Biochemist: A binder here has to cover greasy side chains while accommodating the charged and polar groups around them. The target is a response regulator transcription factor from Alteromonadaceae, possibly just one domain, and the binder is a nanobody, both numbered sequentially.

Target: MRILLVDDDPTIIEVFEMHIQHYYKDCFICSATNGIEALEMCRDNTFDLVLTDGKMPKMDGVELSKELKEINYSGVIILLTGYHEMNDGSNLEEFGIAKVLLKPVKLEDVRACIDLVRDKLSSNRQN

Starting nanobody: EVQLVESGGGVVQPGGSLRLSCVASRIILSDYWIAWYRQTPGNQRDWLATILEDGSIYYADSVKGRFTVSRDNAKNTVYLQMNSLRPEDTALYYCRDLWFDYWGQGTLVTVSS

Computed backbone of the complex, before any changes:
């Protein structure tokens, strides 16, 4: 399973990488610090899951999600956002966002998202 | 408004120990990712350690084995225990909330003979 972490904060990226690798030894994890870098990586690579922060310089997480939707990107897009940035139900399907996780984010919710994507990959093999 | 306040800094001899505290207003720290950083004049802030909401703790290699993070939920406080202090540990120490980017004002640690 291939995961892209998108956040302009290197501490958040490093902590997510360490935590996810602890629970998911088989996951391949890449990171990007803004939406432009993330979009370029997605054009060159197939990621099963994109975890993106909402606020970032250059291209934010919502803009990234819209760009990925326009190219029919196969990866699941999950947005991490604060209460005042973006709320649940606001045009998620139009933006290509599968789910929003509200800050402060619980790690069990992140793992649940990873598990859901792994289950979808396993189900696709059965079909 | 959310405020983080560090305390426990001071002057200590090389080889000594010091415990810093980070107390928050208007948030429950155990729901957040709380990180410790330090800064010397003219340099960027260096990450030291982070405690996650589930109690997991991650350390920078530079302090692993000497510094320990803990949390007391009843006191809404995160601690940084610093042992075997060296003169190069002299810095302004900050706690930070990683989700909403709130910083304390810092507490000064001076390690000198």
């Amino acid at each position: 399973m291939r995961i892209l972490l998108v956040d302009d904060d290197p501490t958040i990226i490093e902590v997510f990488e360490m935590h996810i690798q602890h629970y998911y030894k088989d996951c391949f994890i890449c990171s990007a610090t803004n939406g432009i870098e993330a979009l370029e990586m997605c054009r060159d690579n197939t990621f099963d899951l994109v975890l993106t922060d909402g606020k970032m310089p250059k291209m934010d997480g919502v803009e990234l999600s819209k760009e990925l939707k326009e190219i029919n990107y196969s990866g699941v897009i999950i947005l991490l956002t604060g209460y005042h940035e973006m709320n649940d139900g606001s045009n998620l399907e139009e933006f290509g966002i599968a789910k929003v996780l509200l800050k402060p984010v619980k790690l069990e919710d992140v793992r649940a998202c990873i598990d859901l994507v792994r289950d979808k990959l396993s189900s696709n093999r059965q079909n | 408004e959310v405020q983080l306040v560090e305390s426990g800094g001071g002057v200590v001899q090389p080889g000594g120990s010091l415990r810093l505290s980070c107390v928050a207003s208007r948030i429950i720290l155990s729901d957040y990712w709380i990180a410790w950083y330090r800064q010397t004049p003219g340099n960027q802030r260096d990450w030291l350690a982070t405690i996650l909401e589930d109690g997991s703790i991650y350390y920078a290699d530079s302090v692993k084995g000497r510094f320990t993070v803990s949390r007391d939920n009843a006191k809404n406080t995160v601690y940084l225990q610093m042992n075997s202090l060296r003169p190069e540990d002299t810095a302004l120490y900050y706690c930070r909330d990683l989700w909403f980017d709130y910083w304390g004002q810092g507490t000064l640690v001076t390690v000198s003979s």

Structural biologist: All the structures and effects here come from prediction, so real binding may differ. The site combines a target helix, carrying Thr11, Ile12, Val15, Phe16, Met18 and His19, with Asp9 and the stretch from Lys103 to Leu107. Swaps are always in the binder, and the residues they contact are the target's.

Biochemist: Asp31 in CDR1 grazes Pro104, while Tyr58 in CDR2 lies against Val15, Met18 and His19, hydrogen bonding to the histidine. Is Asp31Tyr+Tyr58Arg likely to strengthen binding?

Structural biologist: No, it probably weakens it greatly. No reliable pose emerges. Arginine may cover that helix poorly, but either swap could be responsible.

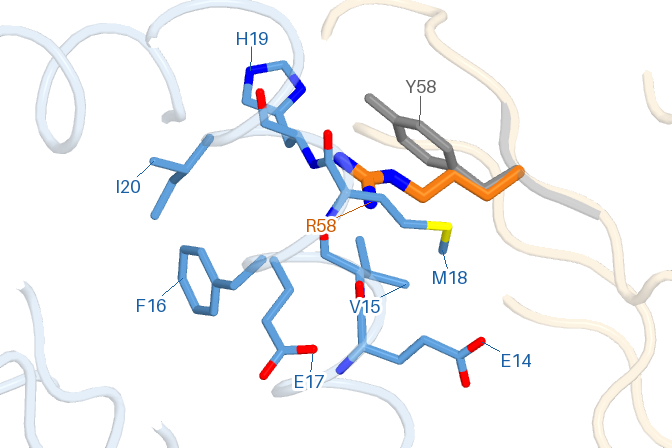
Tyr58Arg overlaid on the earlier pose near Val15, Met18 and His19, with old side chains gray, new ones orange and target residues blue. Throughout, dashed lines are the polar contacts of just the one model drawn; a bond that most other predictions lack is treated as absent in the text.

Biochemist: Tyr32 rests on Pro104 and Thr50 on Val15. Trp99 in CDR3 nestles among Ile12, Phe16, Leu80, Lys103, Pro104 and Val105. How does Tyr32Asp+Thr50Asn+Trp99Phe compare?

Structural biologist: It is predicted to bind far more weakly, with no dependable placement. Phenylalanine may underfill the tryptophan's pocket, and the other swaps put polar groups beside nonpolar surface.

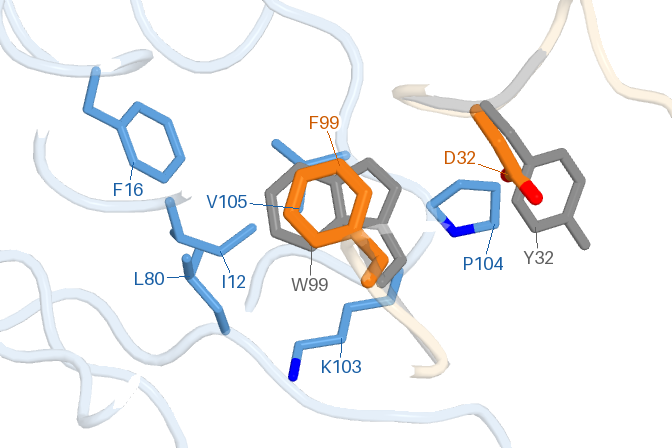
Trp99Phe and Tyr32Asp with target Ile12, Phe16, Leu80 and Pro104.

Biochemist: In CDR3, Leu98 covers Thr11 and Ile12, and Phe100 meets Gly82, Lys103 and Pro104. Is Asp31Glu+Leu98Ala+Phe100Arg predicted to be the better binder?

Structural biologist: No, much worse. Glu31 still just brushes Pro104, Ala98 hardly reaches Ile12, and Arg100 finds no steady partner. Binder Trp33 picks up Ile12, apparently too little to replace the lost hydrophobic packing.

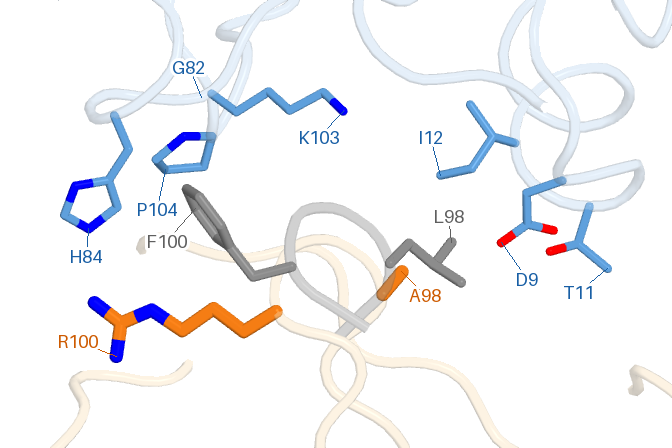
Phe100Arg and Leu98Ala with target Thr11, Ile12, Gly82, Lys103 and Pro104.

Biochemist: Would Tyr58Pro+Leu98Val, changing both residues that lie along the helix, strengthen the grip?

Structural biologist: Yes, in the model, and it becomes the current lead. Pro58 keeps only Met18, Val98 holds Thr11 and Ile12, and binder Trp33 gains Ile12. The His19 hydrogen bond and some packing elsewhere disappear, so the contacts don't explain the gain.

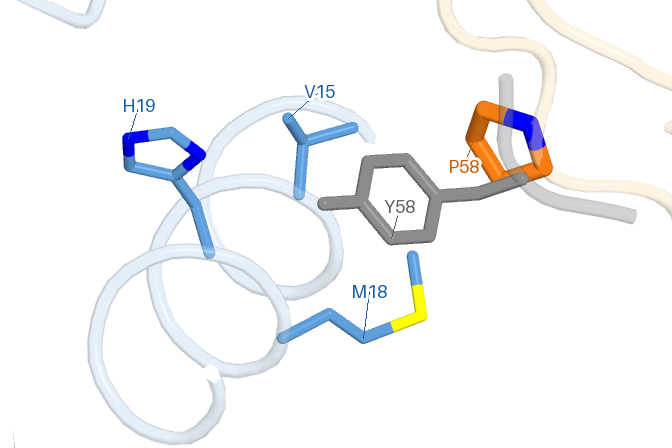
Tyr58Pro with target Val15, Met18 and His19.

Biochemist: Now Pro58 sits on Met18, and Asp31 still skims Pro104. Would Asp31Ser+Pro58Val hurt?

Structural biologist: Yes, it's predicted to hurt badly. Both new residues keep those contacts, though binder Glu53 loses its packing on Leu107. That hardly accounts for so large a drop.

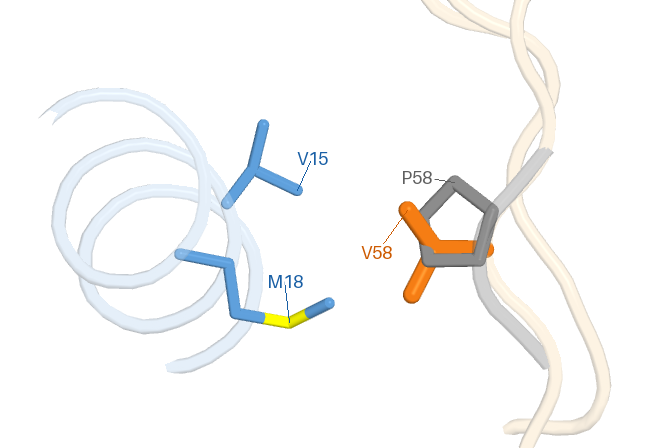
Pro58Val with target Val15 and Met18.

Biochemist: Leu52 in CDR2 touches Val15, and Arg96 forms a salt bridge with Asp9. Is Asp31Leu+Leu52Phe+Arg96Ser likely to strengthen binding?

Structural biologist: No, it probably weakens it sharply. The nanobody docks differently, with Phe52 on His19 and His22 and the Leu31 backbone hydrogen bonded to that of Leu107. Ser96 has no stable contact. Losing the charge pair may help unseat the binder.

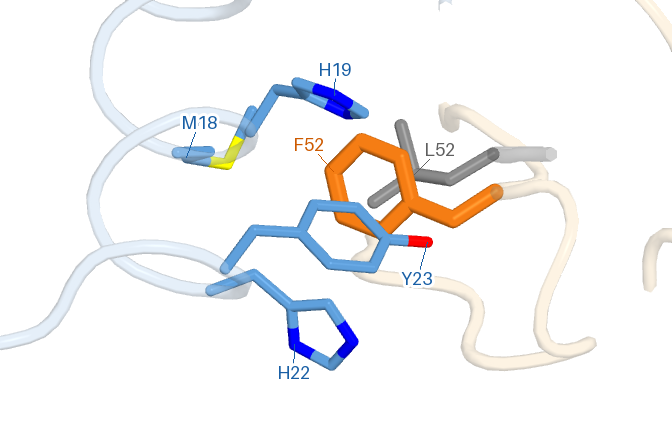
Leu52Phe near target His19 and His22, with the old binder overlaid on the new pose.

Biochemist: Thr50 now barely reaches Thr11. Glu53 lies against Lys106 and Leu107, hydrogen bonding to the latter's backbone. Describe Thr50Ser+Leu52Phe+Glu53Asp against the current lead.

Structural biologist: It is expected to bind more weakly, again in a different pose. Ser50 hydrogen bonds to His19, and Phe52 meets His19, His22 and Tyr23. Asp53 touches Leu107, hydrogen bonds to Tyr23 and pairs with Arg111. Both Phe52 variants move, suggesting the ring doesn't fit the original arrangement.

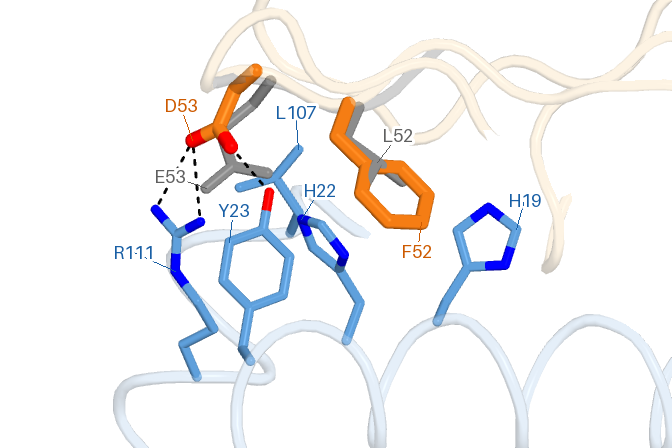
Glu53Asp and Leu52Phe near target His19, Tyr23 and Arg111, with the old binder overlaid on the new pose.

Biochemist: Asp31Gly+Tyr32Pro+Arg96Asn changes the CDR1 pair beside Pro104 and the partner of Asp9. Is it predicted to be better?

Structural biologist: No, far worse, and its position is uncertain. Glycine and proline could reshape CDR1, while neutral asparagine cannot form the salt bridge.

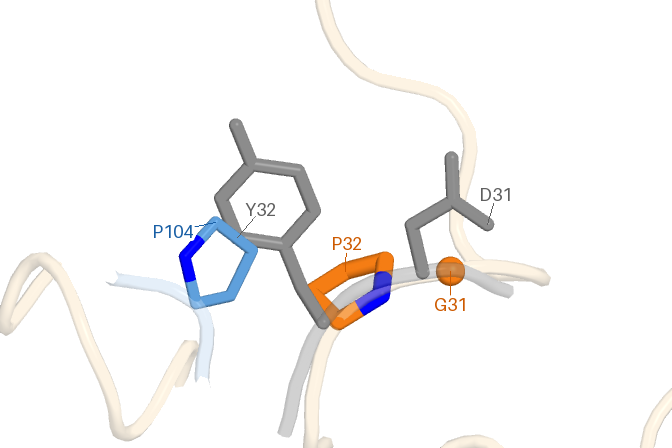
Tyr32Pro and Asp31Gly with target Pro104.

Biochemist: Would Leu52Gln+Trp99Phe, at the Val15 contact and the pocket by Phe16, tighten the hold?

Structural biologist: No, the predicted hold is much weaker, without a trustworthy pose. That is the second such result with Phe99, which points toward the smaller ring, though polar Gln52 may contribute.

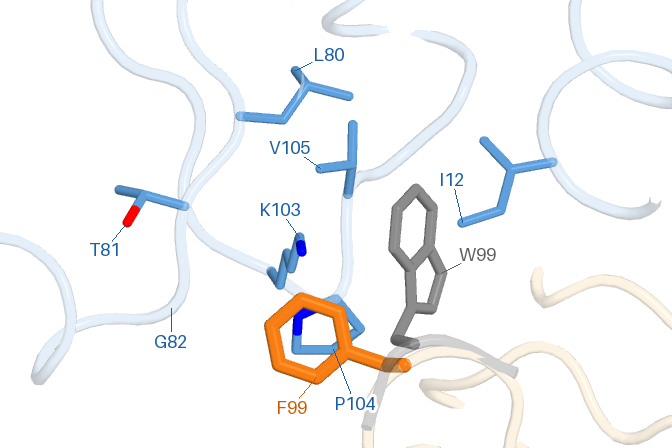
Trp99Phe overlaid on the earlier pose near target Ile12, Leu80 and Pro104.

Biochemist: Thr50 grazes Thr11, Pro58 touches Met18, and Val98 covers Thr11 and Ile12. Would Thr50Ile+Pro58Tyr+Val98Leu hurt?

Structural biologist: No, it should help, actually, and the prediction makes it the current lead. Ile50 packs against Val15, Tyr58 against Met18 and Leu98 against Thr11. Binder Trp47 gains a hydrogen bond to Glu14, and Phe100 regains Gly82. Two swaps are reversions, so only Thr50Ile separates this from the start. A fully nonpolar side chain plausibly suits Val15 better than threonine does.

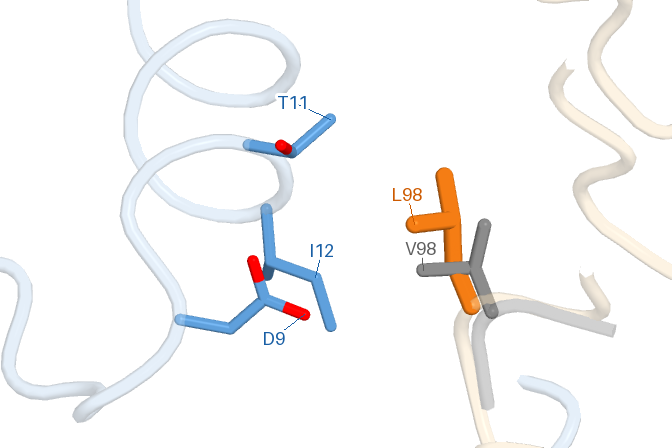
Val98Leu with target Asp9, Thr11 and Ile12.

Biochemist: Asp31 brushes Pro104 and Lys106, Asp54 brushes His19 and Leu107, and Arg96 pairs with Asp9. Is Asp31Thr+Asp54Phe+Arg96Tyr likely to strengthen binding?

Structural biologist: No, it probably weakens it severely, leaving no convincing pose. Tyrosine offers Asp9 no positive charge, although the two lost aspartates may matter too.

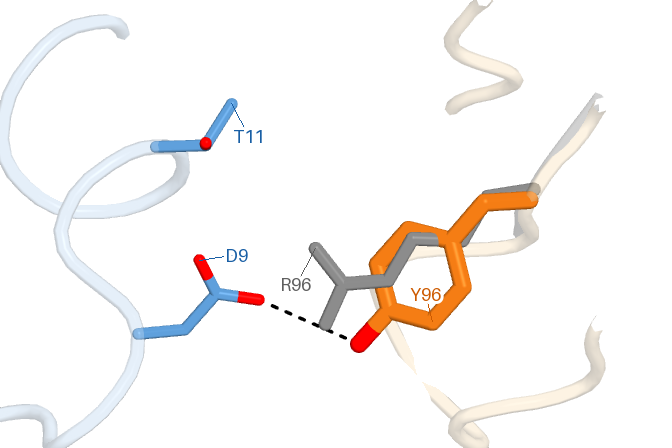
Arg96Tyr with target Asp9 and Thr11.

Biochemist: Tyr32 leans on Pro104, Glu53 holds Lys106 and Leu107, and Ile57 has no steady contact. How does Tyr32Arg+Glu53Asp+Ile57Thr bind?

Structural biologist: More weakly than the current lead, by prediction. Arg32 and Asp53 keep the old contacts, and Thr57 stays free. Binder Asp54 even gains a salt bridge to Arg111, and Trp33 a hydrogen bond to the Val105 backbone, while Phe100 leaves Gly82. The contacts give no clear cause.

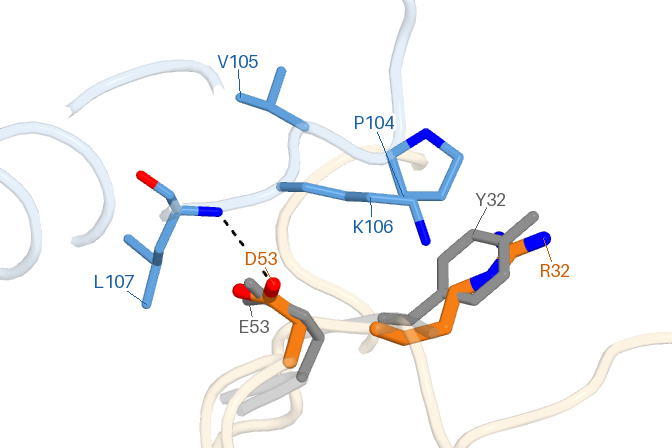
Glu53Asp and Tyr32Arg with target Pro104, Lys106 and Leu107.

Biochemist: Ile50 touches Val15, and Leu52 spans Val15 and Leu107. With Tyr32 on Pro104 also changing, is Tyr32Glu+Ile50Leu+Leu52Pro predicted to be better?

Structural biologist: No, predicted worse. Leu50 keeps Val15 and Pro52 keeps Leu107, but Glu32 scarcely touches Pro104. Binder Trp47 trades its Glu14 hydrogen bond for packing on Val15, among other shifts. Losing an aromatic face against the target's proline is one plausible cost.

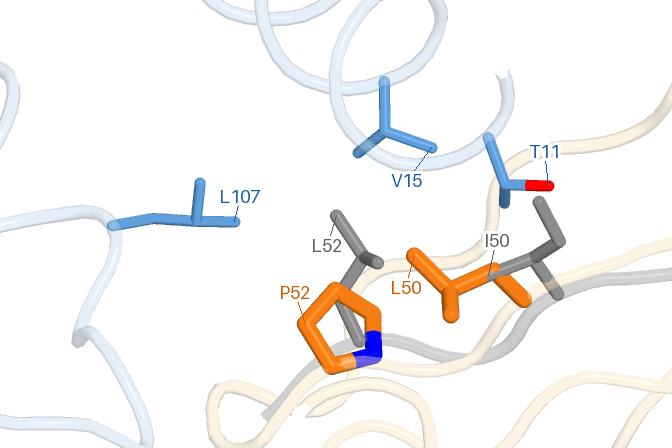
Leu52Pro and Ile50Leu with target Thr11, Val15 and Leu107.

Biochemist: Asp54 skims His19 and Leu107, Trp99 fills its pocket, and Phe100 meets Gly82 and Lys103. Would Asp54Trp+Trp99Met+Phe100Trp strengthen the grip?

Structural biologist: No, the modelled grip is far weaker, with no credible placement. Flexible methionine lacks the broad indole surface, and tryptophans added elsewhere apparently don't compensate.

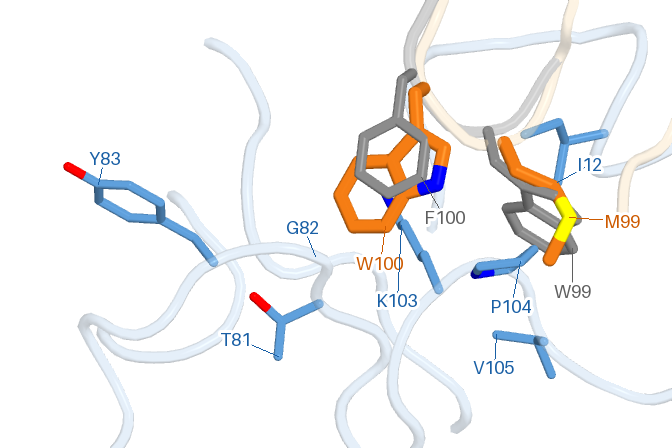
Trp99Met and Phe100Trp overlaid on the earlier pose near target Ile12, Gly82 and Lys103.

Biochemist: Asp31 is at the rim by Lys106, Leu98 on Thr11, and Trp99 between Ile12 and Pro104. Would Asp31Asn+Leu98Glu+Trp99Asp hurt?

Structural biologist: Yes, it's predicted to hurt greatly, and the binder finds no definite pose. Burying carboxylates against largely nonpolar surface, near the target's own Asp9, is probably costly.

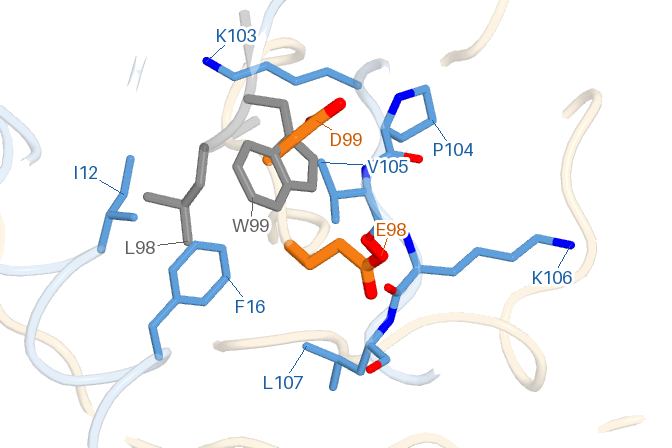
Trp99Asp and Leu98Glu with target Ile12, Phe16 and Pro104.

Biochemist: Is Glu53Phe+Arg96Lys+Leu98Ile, altering the contacts with Lys106 and Leu107, Asp9, and Thr11 respectively, likely to strengthen binding?

Structural biologist: No, it probably weakens it a great deal, with no pose to trust. Lysine keeps the charge but may miss arginine's reach and geometry. The bulky Phe53 or reshaped Ile98 could equally be at fault.

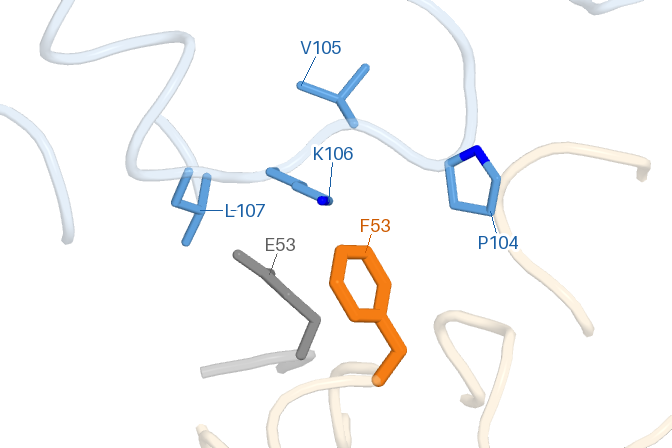
Glu53Phe with target Pro104, Val105, Lys106 and Leu107.

Biochemist: Trp33 in CDR1 covers Ile12, Val15, Phe16 and Leu107, Ile50 touches Val15, and Glu53 bonds to Leu107. Describe how Trp33Phe+Ile50Thr+Glu53Asp compares.

Structural biologist: It is expected to bind far more weakly, in a shifted pose. Phe33 meets Val15, His19 and Leu107, Thr50 only grazes Val15, and Asp53 again reaches Tyr23 and Arg111. The binder's framework loses its hydrogen bonds to Thr11 and Glu14. Smaller side chains may seat less securely on the helix.

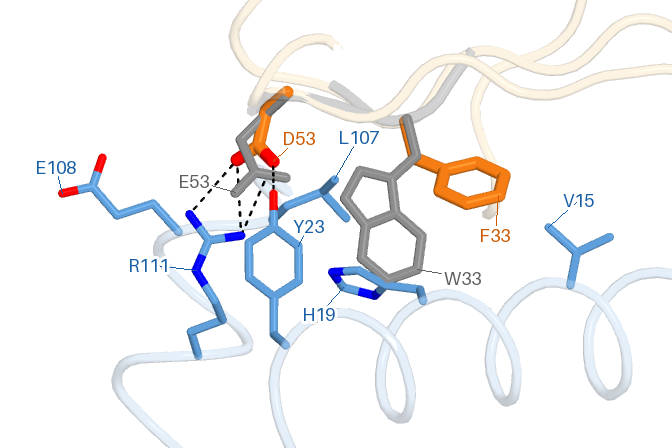
Trp33Phe and Glu53Asp near target Val15, Tyr23 and Arg111, with the old binder overlaid on the new pose.

Biochemist: Ile50 and Leu52 share Val15, while Leu52 and Glu53 share Leu107. Is Ile50Val+Leu52Val+Glu53Ile predicted to be the better binder?

Structural biologist: Yes, predicted better, so it is carried forward. Val50 keeps Val15, Val52 keeps Leu107, and Ile53 gives up the backbone hydrogen bond to settle on Pro104. Binder Trp33 adds packing and a hydrogen bond at Val105, and Tyr37 adds packing on Thr11, though Phe100 loses Gly82. Compact nonpolar residues may let the surfaces fit more closely, but no single swap can take the credit.

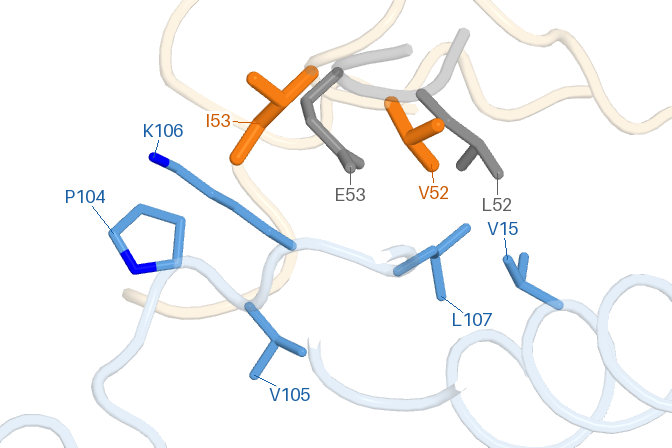
Glu53Ile and Leu52Val with target Val15, Pro104, Val105 and Leu107.

Biochemist: Which design is best overall, and what does this target want?

Structural biologist: That last one, which is the starting nanobody with Thr50Val+Leu52Val+Glu53Ile. It is predicted to bind far better than the start, with a confidently modelled interface.

Final nanobody: EVQLVESGGGVVQPGGSLRLSCVASRIILSDYWIAWYRQTPGNQRDWLAVIVIDGSIYYADSVKGRFTVSRDNAKNTVYLQMNSLRPEDTALYYCRDLWFDYWGQGTLVTVSS

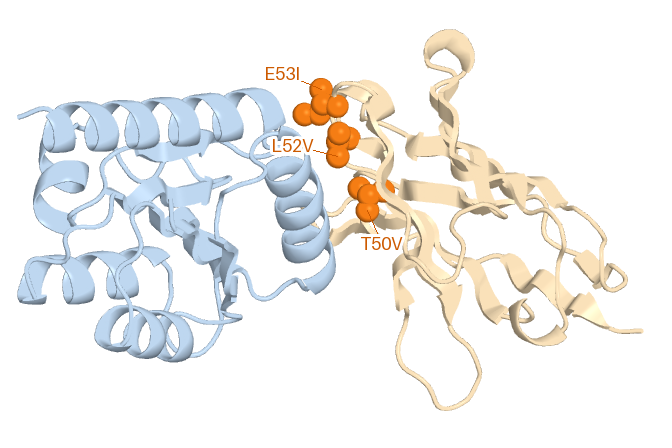
The final complex, target pale blue and binder pale orange, with side chains that differ from the start as orange spheres.

Structural biologist: The predictions favor a hydrophobic center, with binder Trp99 among target Ile12, Phe16, Leu80 and Pro104, and Trp33 across Val15 and Leu107. Around it, they favor aliphatic side chains at binder positions 50, 52, 53 and 98, and aromatic Tyr32 and Phe100 against target Pro104. Binder position 58 accommodates tyrosine or proline beside target Met18. The polar edge is served by binder Arg96 pairing with Asp9 and Tyr37 hydrogen bonding to Thr11.

They disfavor shrinking either tryptophan, replacing Arg96, putting charges at binder positions 32, 98 or 100, and introducing Phe52 or Asp53. Every variant changing binder Asp31 also fares far worse, despite its faint contacts. Since swaps always come in groups, these cautions are inferences. New salt bridges alone don't earn a better prediction here, whereas well-fitted nonpolar packing appears to.